# Mutating a minibinder against a SnoaL-like domain-containing protein

The target was a SnoaL-like domain-containing protein from Pseudomonadota.

Target sequence: MSYSPCPSTEEAVTRIIVFFEQLTPGDVAAIDRFYAPQARFKDPFNEVQGVAPIQQIFSHMFVALHEPRFVVTGRVVQGAQCFLTWDFVFRFRNFQQGRTQTVRGVSHLVLDAQGLITLHRDYWDAAEELYEKLPVVGWLMRWLKKRASS

Starting binder: SLEEFLARVRRLIRELRDRADALPGEEDAAKRRELRAMADALEDMERNGQSPMIIEAAMKFIREWLAEN

Backbone model:
Amino acid sequence: MSYSPCPSTEEAVTRIIVFFEQLTPGDVAAIDRFYAPQARFKDPFNEVQGVAPIQQIFSHMFVALHEPRFVVTGRVVQGAQCFLTWDFVFRFRNFQQGRTQTVRGVSHLVLDAQGLITLHRDYWDAAEELYEKLPVVGWLMRWLKKRASS
Amino acid sequence: SLEEFLARVRRLIRELRDRADALPGEEDAAKRRELRAMADALEDMERNGQSPMIIEAAMKFIREWLAEN
């Protein structure tokens, strides 16, 4: 097999991971370099389409936090899509400021032929801790890895 | 839903303030201040449009703090 559906899918995913891990409040303006013009974003409370509303969601995430950063902890790439596991690490500005906080989640990304994100769905449990309740995420990641390696 | 989420946020704010108001003595002054600081922080997060993900992390931490204090 000499061709994948997107010859640069792994390279595109690597670029996206670097962008997420290096994302600062100031870098949110560059989001259009990684998202298709009509990209859709979904999480437990939001569903929007277009670069501008996606940019706004990222901007709001960083409001009033000390040293916010994403740490990607795993990837599973299959065809023109991937699942990324990540930790979002930060401190609250207004209380418990010396305590590092970690929010864990999973992103499902679907890419177009240019390697731009057309679908971005985040999974984090609004009512419960995501990773403590998600053996299914672990199973899905293992399942996807098996399919990707065959 | 977003409405149910905001109701949970506002309920925790009220709970924190009610607990602070129920602490009458000078020996409780530090705990009373902490309870009010947490309530104020949640209120500011809601008012300023903070991400629900971050607000949930704050609420989770606060509920763990309440269980221990």

All structures here were computer models, and every effect on binding was predicted from them rather than measured.

## Step 1: Phe5Trp/Arg8Lys/Glu34Ile

These mutations were predicted to be strongly deleterious. In the binder's first helix, Phe5 had rested against target Phe45 while Arg8 grazed it. In the second, Glu34 had hydrogen-bonded to target Gln96, which an isoleucine side chain cannot do. The variant had no reliable pose, and the starting binder remained the working design.

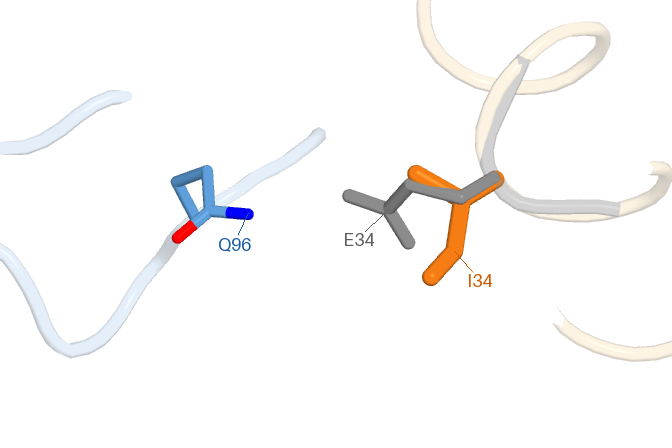
Glu34Ile overlaid on the earlier pose near target Gln96, with the old side chain gray, the new one orange and target residues blue. In every panel, a dashed line is a polar contact in that particular model; the text goes by what most predictions agree on, which may be fewer bonds.

## Step 2: Met38Ile/Met53Phe/Glu56Arg

This trio was predicted to be very harmful. Binder Met38 had touched target Phe95, and Glu56 had brushed target Trp124. Met53, in the binder's third helix, had nestled among target Met61, Trp86, Phe88, Val103 and Trp124. A rigid ring may not fit where flexible methionine did, though no trustworthy complex emerged to confirm this.

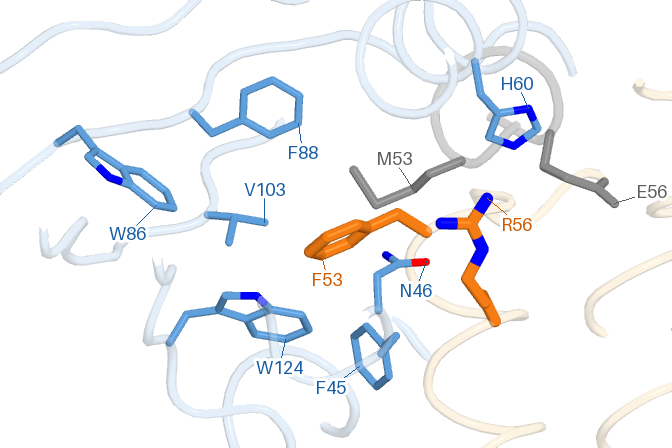
Met53Phe and Glu56Arg near target Trp86, Phe88, Val103 and Trp124.

## Step 3: Arg8Ile/Gln50Pro/Lys60Arg

The predicted effect was deleterious, and the binder's placement became uncertain. Its Arg8 and Lys60 had made little or no contact, but Gln50, in the loop before the third helix, had hydrogen-bonded to the backbone of target Val63. Proline cannot donate that bond and restricts the loop, a possible source of the loss.

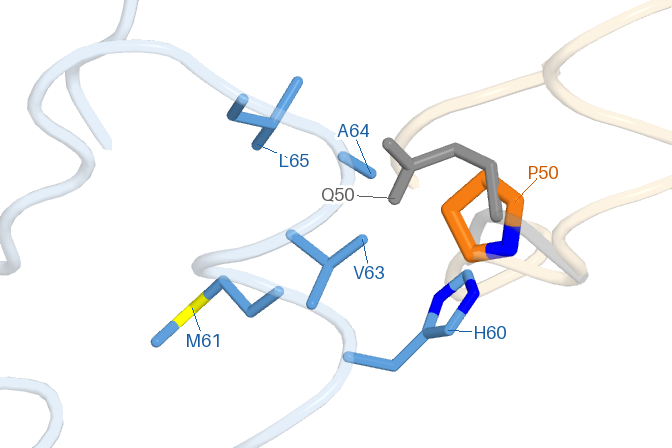
Gln50Pro beside target His60, Val63 and Leu65.

## Step 4: Arg8Lys/Glu56Leu/Lys60Phe

Together, these changes were predicted to be harmful. Binder Arg8 and Glu56 had only skimmed target Phe45 and Trp124, respectively, and Lys60 had no regular partner. Two charged residues on the third helix became hydrophobic, but without a dependable pose the contacts offered no explanation.

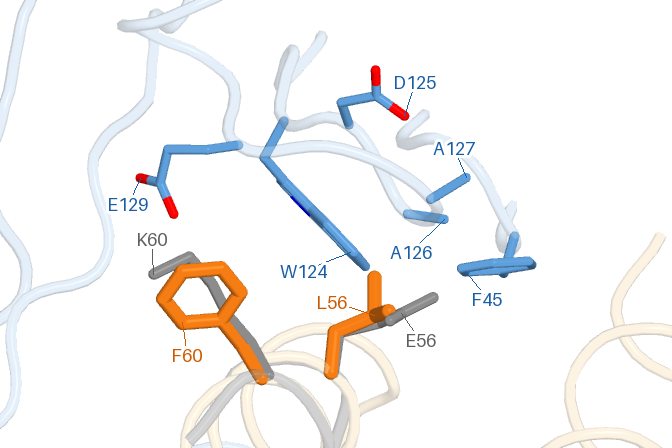
Glu56Leu and Lys60Phe overlaid on the earlier pose near target Phe45, Trp124 and Ala127.

## Step 5: Gln50Tyr

On its own, Gln50Tyr was predicted to be highly deleterious, leaving no convincing complex. Tyrosine can donate a hydrogen bond, but from the far end of a bulky ring. It probably could not reproduce glutamine's link from the binder loop to the backbone of target Val63.

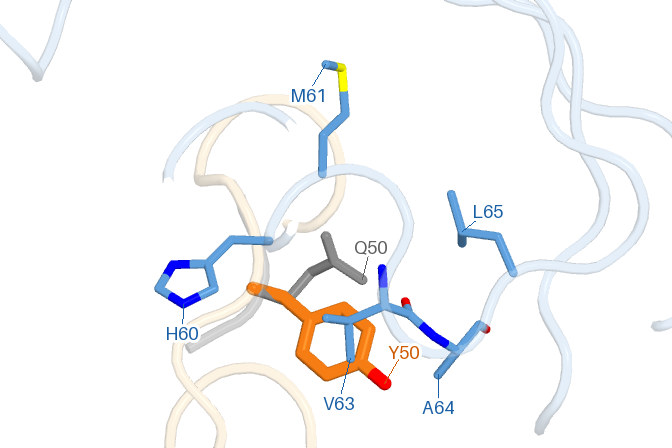
Gln50Tyr overlaid on the earlier pose beside target His60, Val63 and Ala64.

## Step 6: Ile54Lys

Lysine at this third-helix position was predicted to be severely harmful. Binder Ile54 had been tucked against target Leu65, Phe88 and Phe90, and the variant could not be placed reliably. Such a nonpolar patch likely gave a charged group nothing in return for shedding its water.

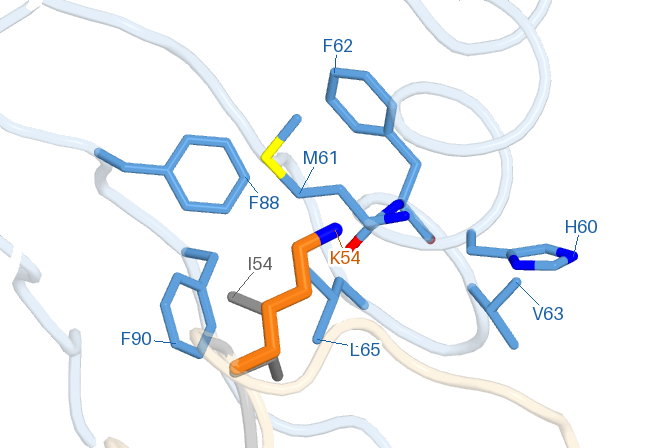
Ile54Lys overlaid on the earlier pose among target Leu65, Phe88 and Phe90.

## Step 7: Ala41Met/Met53Val

A large deleterious effect was predicted for this pair, with no clear binding mode. Ala41, in the binder's second helix, had sat against target Phe95, where methionine might be crowded. Valine might also underfill the target pocket around Trp86 and Trp124 that had held binder Met53. Either could have been responsible.

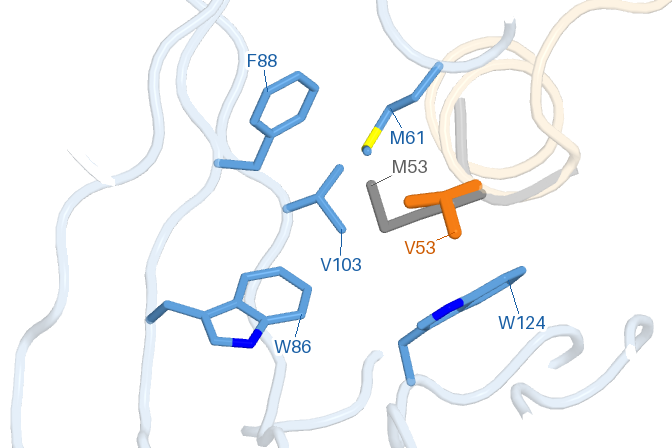
Met53Val overlaid on the earlier pose among target Met61, Trp86, Phe88, Val103 and Trp124.

## Step 8: Phe5Ala/Phe61Leu

Replacing both phenylalanines was predicted to be very harmful. Binder Phe5 had met target Phe45, while Phe61, on the third helix, had lain along target Phe95, Gln96 and Arg99. The smaller replacements may have lacked the reach to cover those surfaces, although their pose was unresolved.

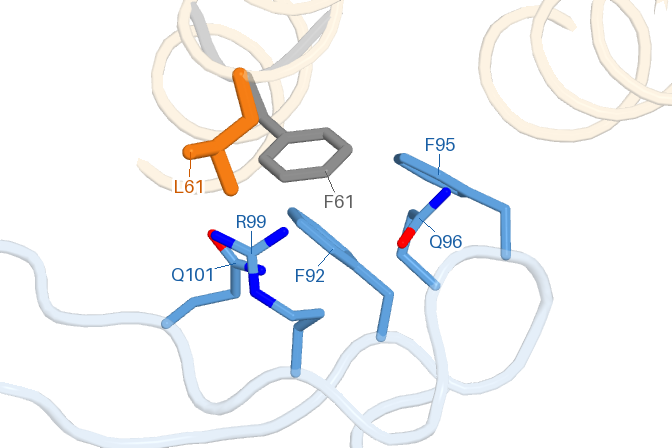
Phe61Leu overlaid on the earlier pose near target Phe95, Gln96 and Arg99.

## Step 9: Ile54His

This single mutation was predicted to be strongly deleterious and yielded no credible pose. Histidine, like lysine, brings polar nitrogen atoms to a position that had faced target Leu65, Phe88 and Phe90. Both results suggested that this patch needed a hydrophobic partner.

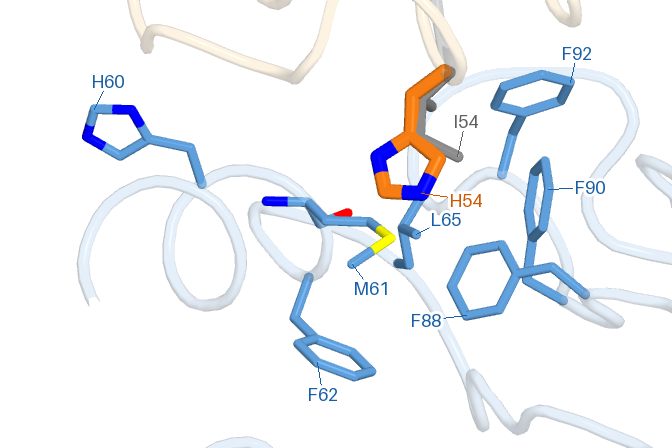
Ile54His overlaid on the earlier pose among target Leu65, Phe88 and Phe90.

## Step 10: Glu56Leu

Glu56Leu was predicted to be beneficial and entered the working design. Where glutamate had only grazed target Trp124 from the third helix, leucine packed against it, plausibly because a nonpolar side chain suited the indole ring. Binder Leu2 also gained contact with target Phe45. The harm in step 4 therefore seemed to depend on the accompanying mutations.

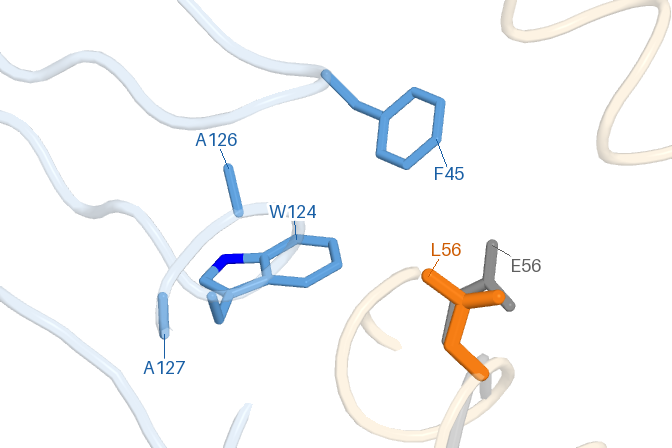
Glu56Leu beside target Phe45, Trp124 and Ala127.

## Step 11: Ala58Glu

Against the new working design, Ala58Glu was predicted to be highly harmful. The alanine's methyl group, on the third helix, had fitted against target Phe92 and Phe95. Glutamate probably brought too much bulk or charge to those rings, and the binder found no well-defined position.

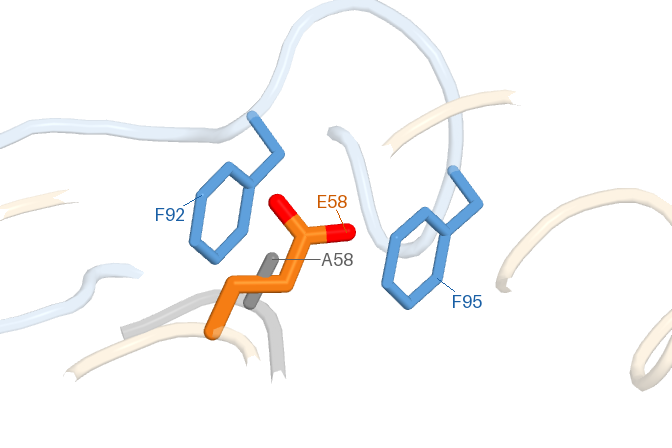
Ala58Glu next to target Phe92 and Phe95.

## Step 12: Pro52Arg/Ala58Ser

The prediction for this pair was sharply deleterious. Pro52, at the start of the binder's third helix, had leaned on target Phe45, and Ala58 on target Phe92 and Phe95. Both replacements added polarity at aromatic surfaces, a plausible cost, though the modelled complex was too uncertain to interpret.

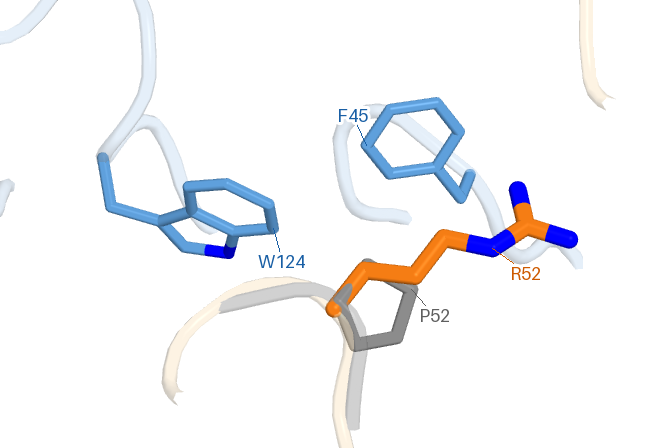
Pro52Arg overlaid on the earlier pose near target Phe45 and Trp124.

## Step 13: Glu34Leu/Gly49Lys/Ser51Asn

This combination was predicted to be very harmful and left the pose in doubt. Leucine could not keep binder Glu34's side-chain hydrogen bond to target Gln96. In the binder loop, Gly49 had lightly touched target His60, and Ser51 target His60 and Met61. Larger residues may have distorted that turn.

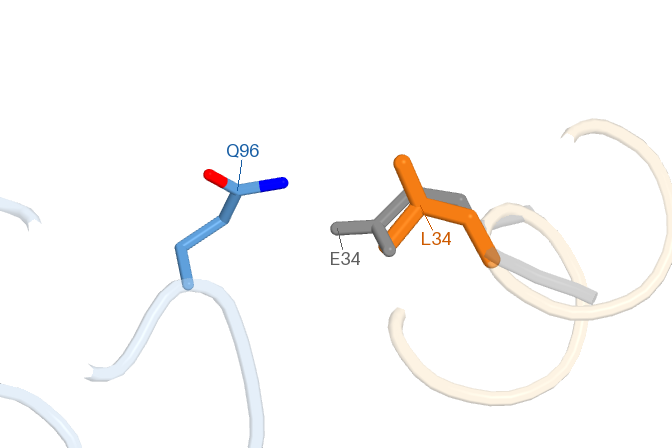
Glu34Leu overlaid on the earlier pose near target Gln96.

## Step 14: Phe5His/Pro52Gly

These substitutions were predicted to be deleterious. Binder His5 still packed against target Phe45, and Leu56 now did too, but Gly52 merely brushed target Phe45 and Trp124. Losing proline's packing and rigidity may have mattered, as may histidine's greater polarity.

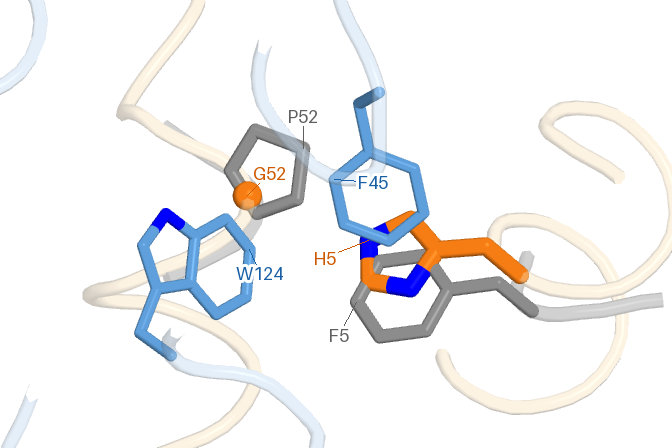
Pro52Gly and Phe5His near target Phe45 and Trp124.

## Step 15: Met38Ala

Trimming this second-helix residue was predicted to be neutral, and the working design kept methionine. Alanine still contacted target Phe95, suggesting that the rest of the longer side chain contributed little.

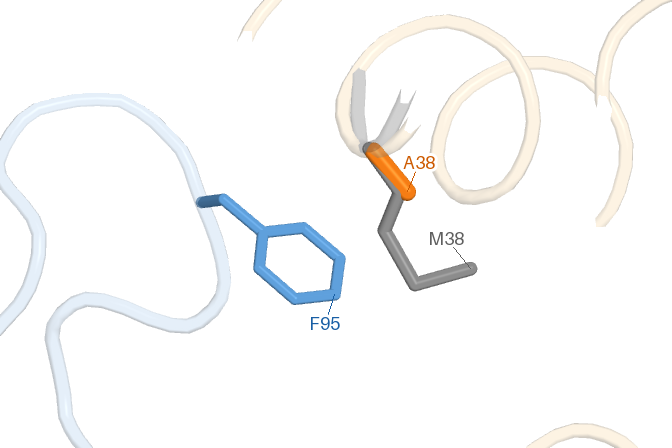
Met38Ala beside target Phe95, with the old binder overlaid on the new pose.

## Step 16: Ala57Gln/Met59Leu

These third-helix mutations were predicted to be helpful, and both were carried forward. Binder Ala57 had scarcely reached target Phe90, Phe92 and Val103. Gln57 packed against Phe90 and Val103 and hydrogen-bonded to target Gln101, a setting that seemed to suit its nonpolar stem and polar tip.

Binder position 59 had no lasting contact before or after, but neither mutation was tested alone. Elsewhere, binder Glu34 added packing against target Gln96 and a hydrogen bond to its backbone, while binder Leu2 lost its packing against target Phe45.

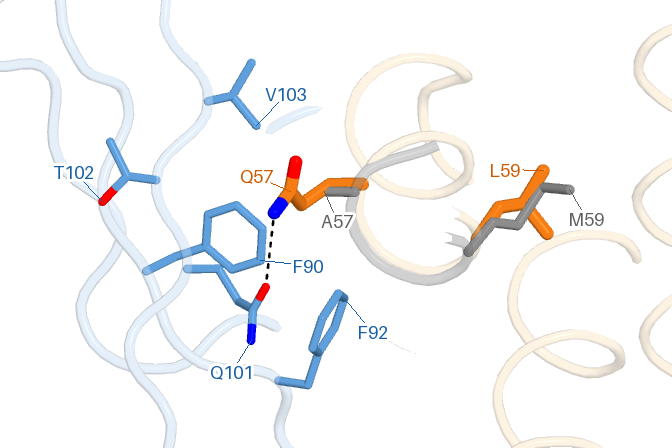
Ala57Gln and Met59Leu with target Phe90, Phe92, Gln101 and Val103.

## Step 17: Phe5Leu/Lys60Pro/Phe61Ala

A strongly deleterious effect was predicted, with no reliable complex. Binder Phe5 had contacted target Phe45, and Phe61 had spanned target Phe95, Gln96, Arg99 and Gln101, so shrinking them likely sacrificed packing. Binder Lys60 had no consistent partner, but proline there could have disrupted the third helix.

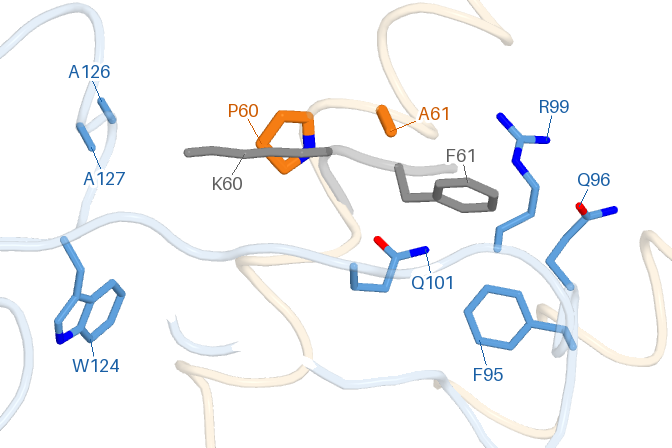
Phe61Ala and Lys60Pro overlaid on the earlier pose near target Phe95, Arg99, Gln101 and Trp124.

## Step 18: Glu15Ala/Asp18Glu/Phe61Arg

This set was predicted to be beneficial and joined the working design. Binder Arg61 retained packing against target Phe95, Gln96, Arg99 and Gln101 and added a hydrogen bond to Gln101, despite lying near Arg99's like charge. Its long side chain apparently stood in for the ring. On the binder's first helix, previously unengaged position 15 now grazed target Leu140, while position 18 still made no sustained contact.

The pose also shifted. Binder Leu2, Phe5 and Arg19 gained packing against target Phe45, Tyr131 and Leu144, respectively, and binder Glu34 let go of target Gln96. The benefit could not be assigned to any one mutation.

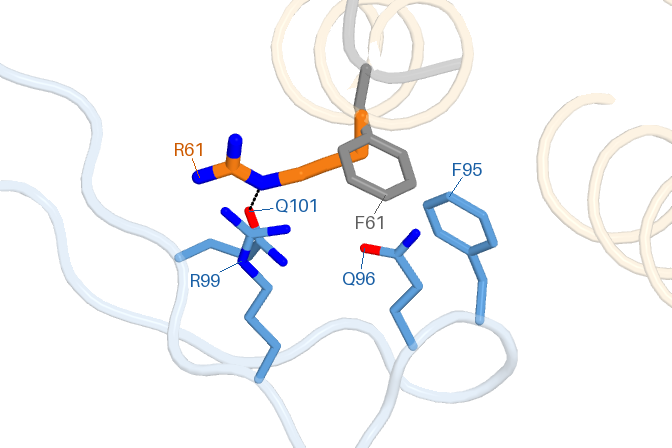
Phe61Arg near target Phe95, Gln96, Arg99 and Gln101, with the old binder overlaid on the new pose.

## What this target wanted from a binder

The best design carried Glu15Ala/Asp18Glu/Glu56Leu/Ala57Gln/Met59Leu/Phe61Arg. It was predicted to be far better than the starting binder, with a confidently modelled interface.

Final sequence: SLEEFLARVRRLIRALRERADALPGEEDAAKRRELRAMADALEDMERNGQSPMIILQALKRIREWLAEN

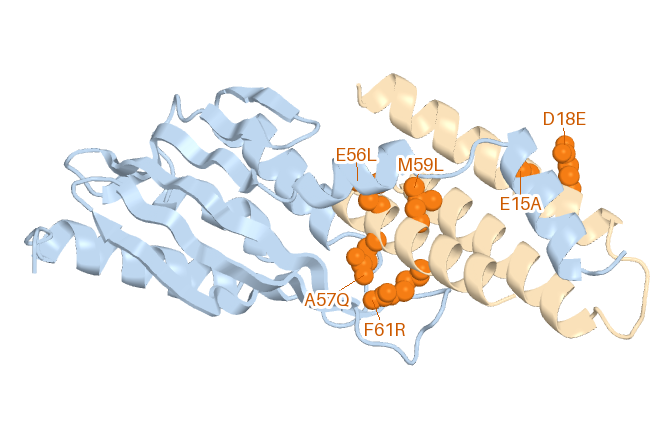
The final complex, with the target pale blue, the binder pale orange and side chains that differ from the start as orange spheres.

The predictions favored a hydrophobic face on the binder's third helix. Flexible Met53 filled the pocket around target Trp86 and Trp124, Ile54 covered target Leu65, Phe88 and Phe90, and Leu56 met target Trp124. Small Ala58 fitted against target Phe92, while binder Pro52 and aromatic Phe5 shared target Phe45.

Around that core, the favored designs had side chains that could both pack and hydrogen-bond: binder Gln50 at target Val63, and binder Gln57 and Arg61 at target Gln101. Binder position 38 tolerated alanine.

The clearest things to avoid in the binder, according to the predictions, were polar or charged residues at 54, glutamate at 58 and tyrosine at 50. More tentatively, since the mutations came in groups, the predictions also disfavored replacing Phe5, Pro52 or Met53, shortening residue 61, crowding the loop, or putting proline in the middle of the third helix.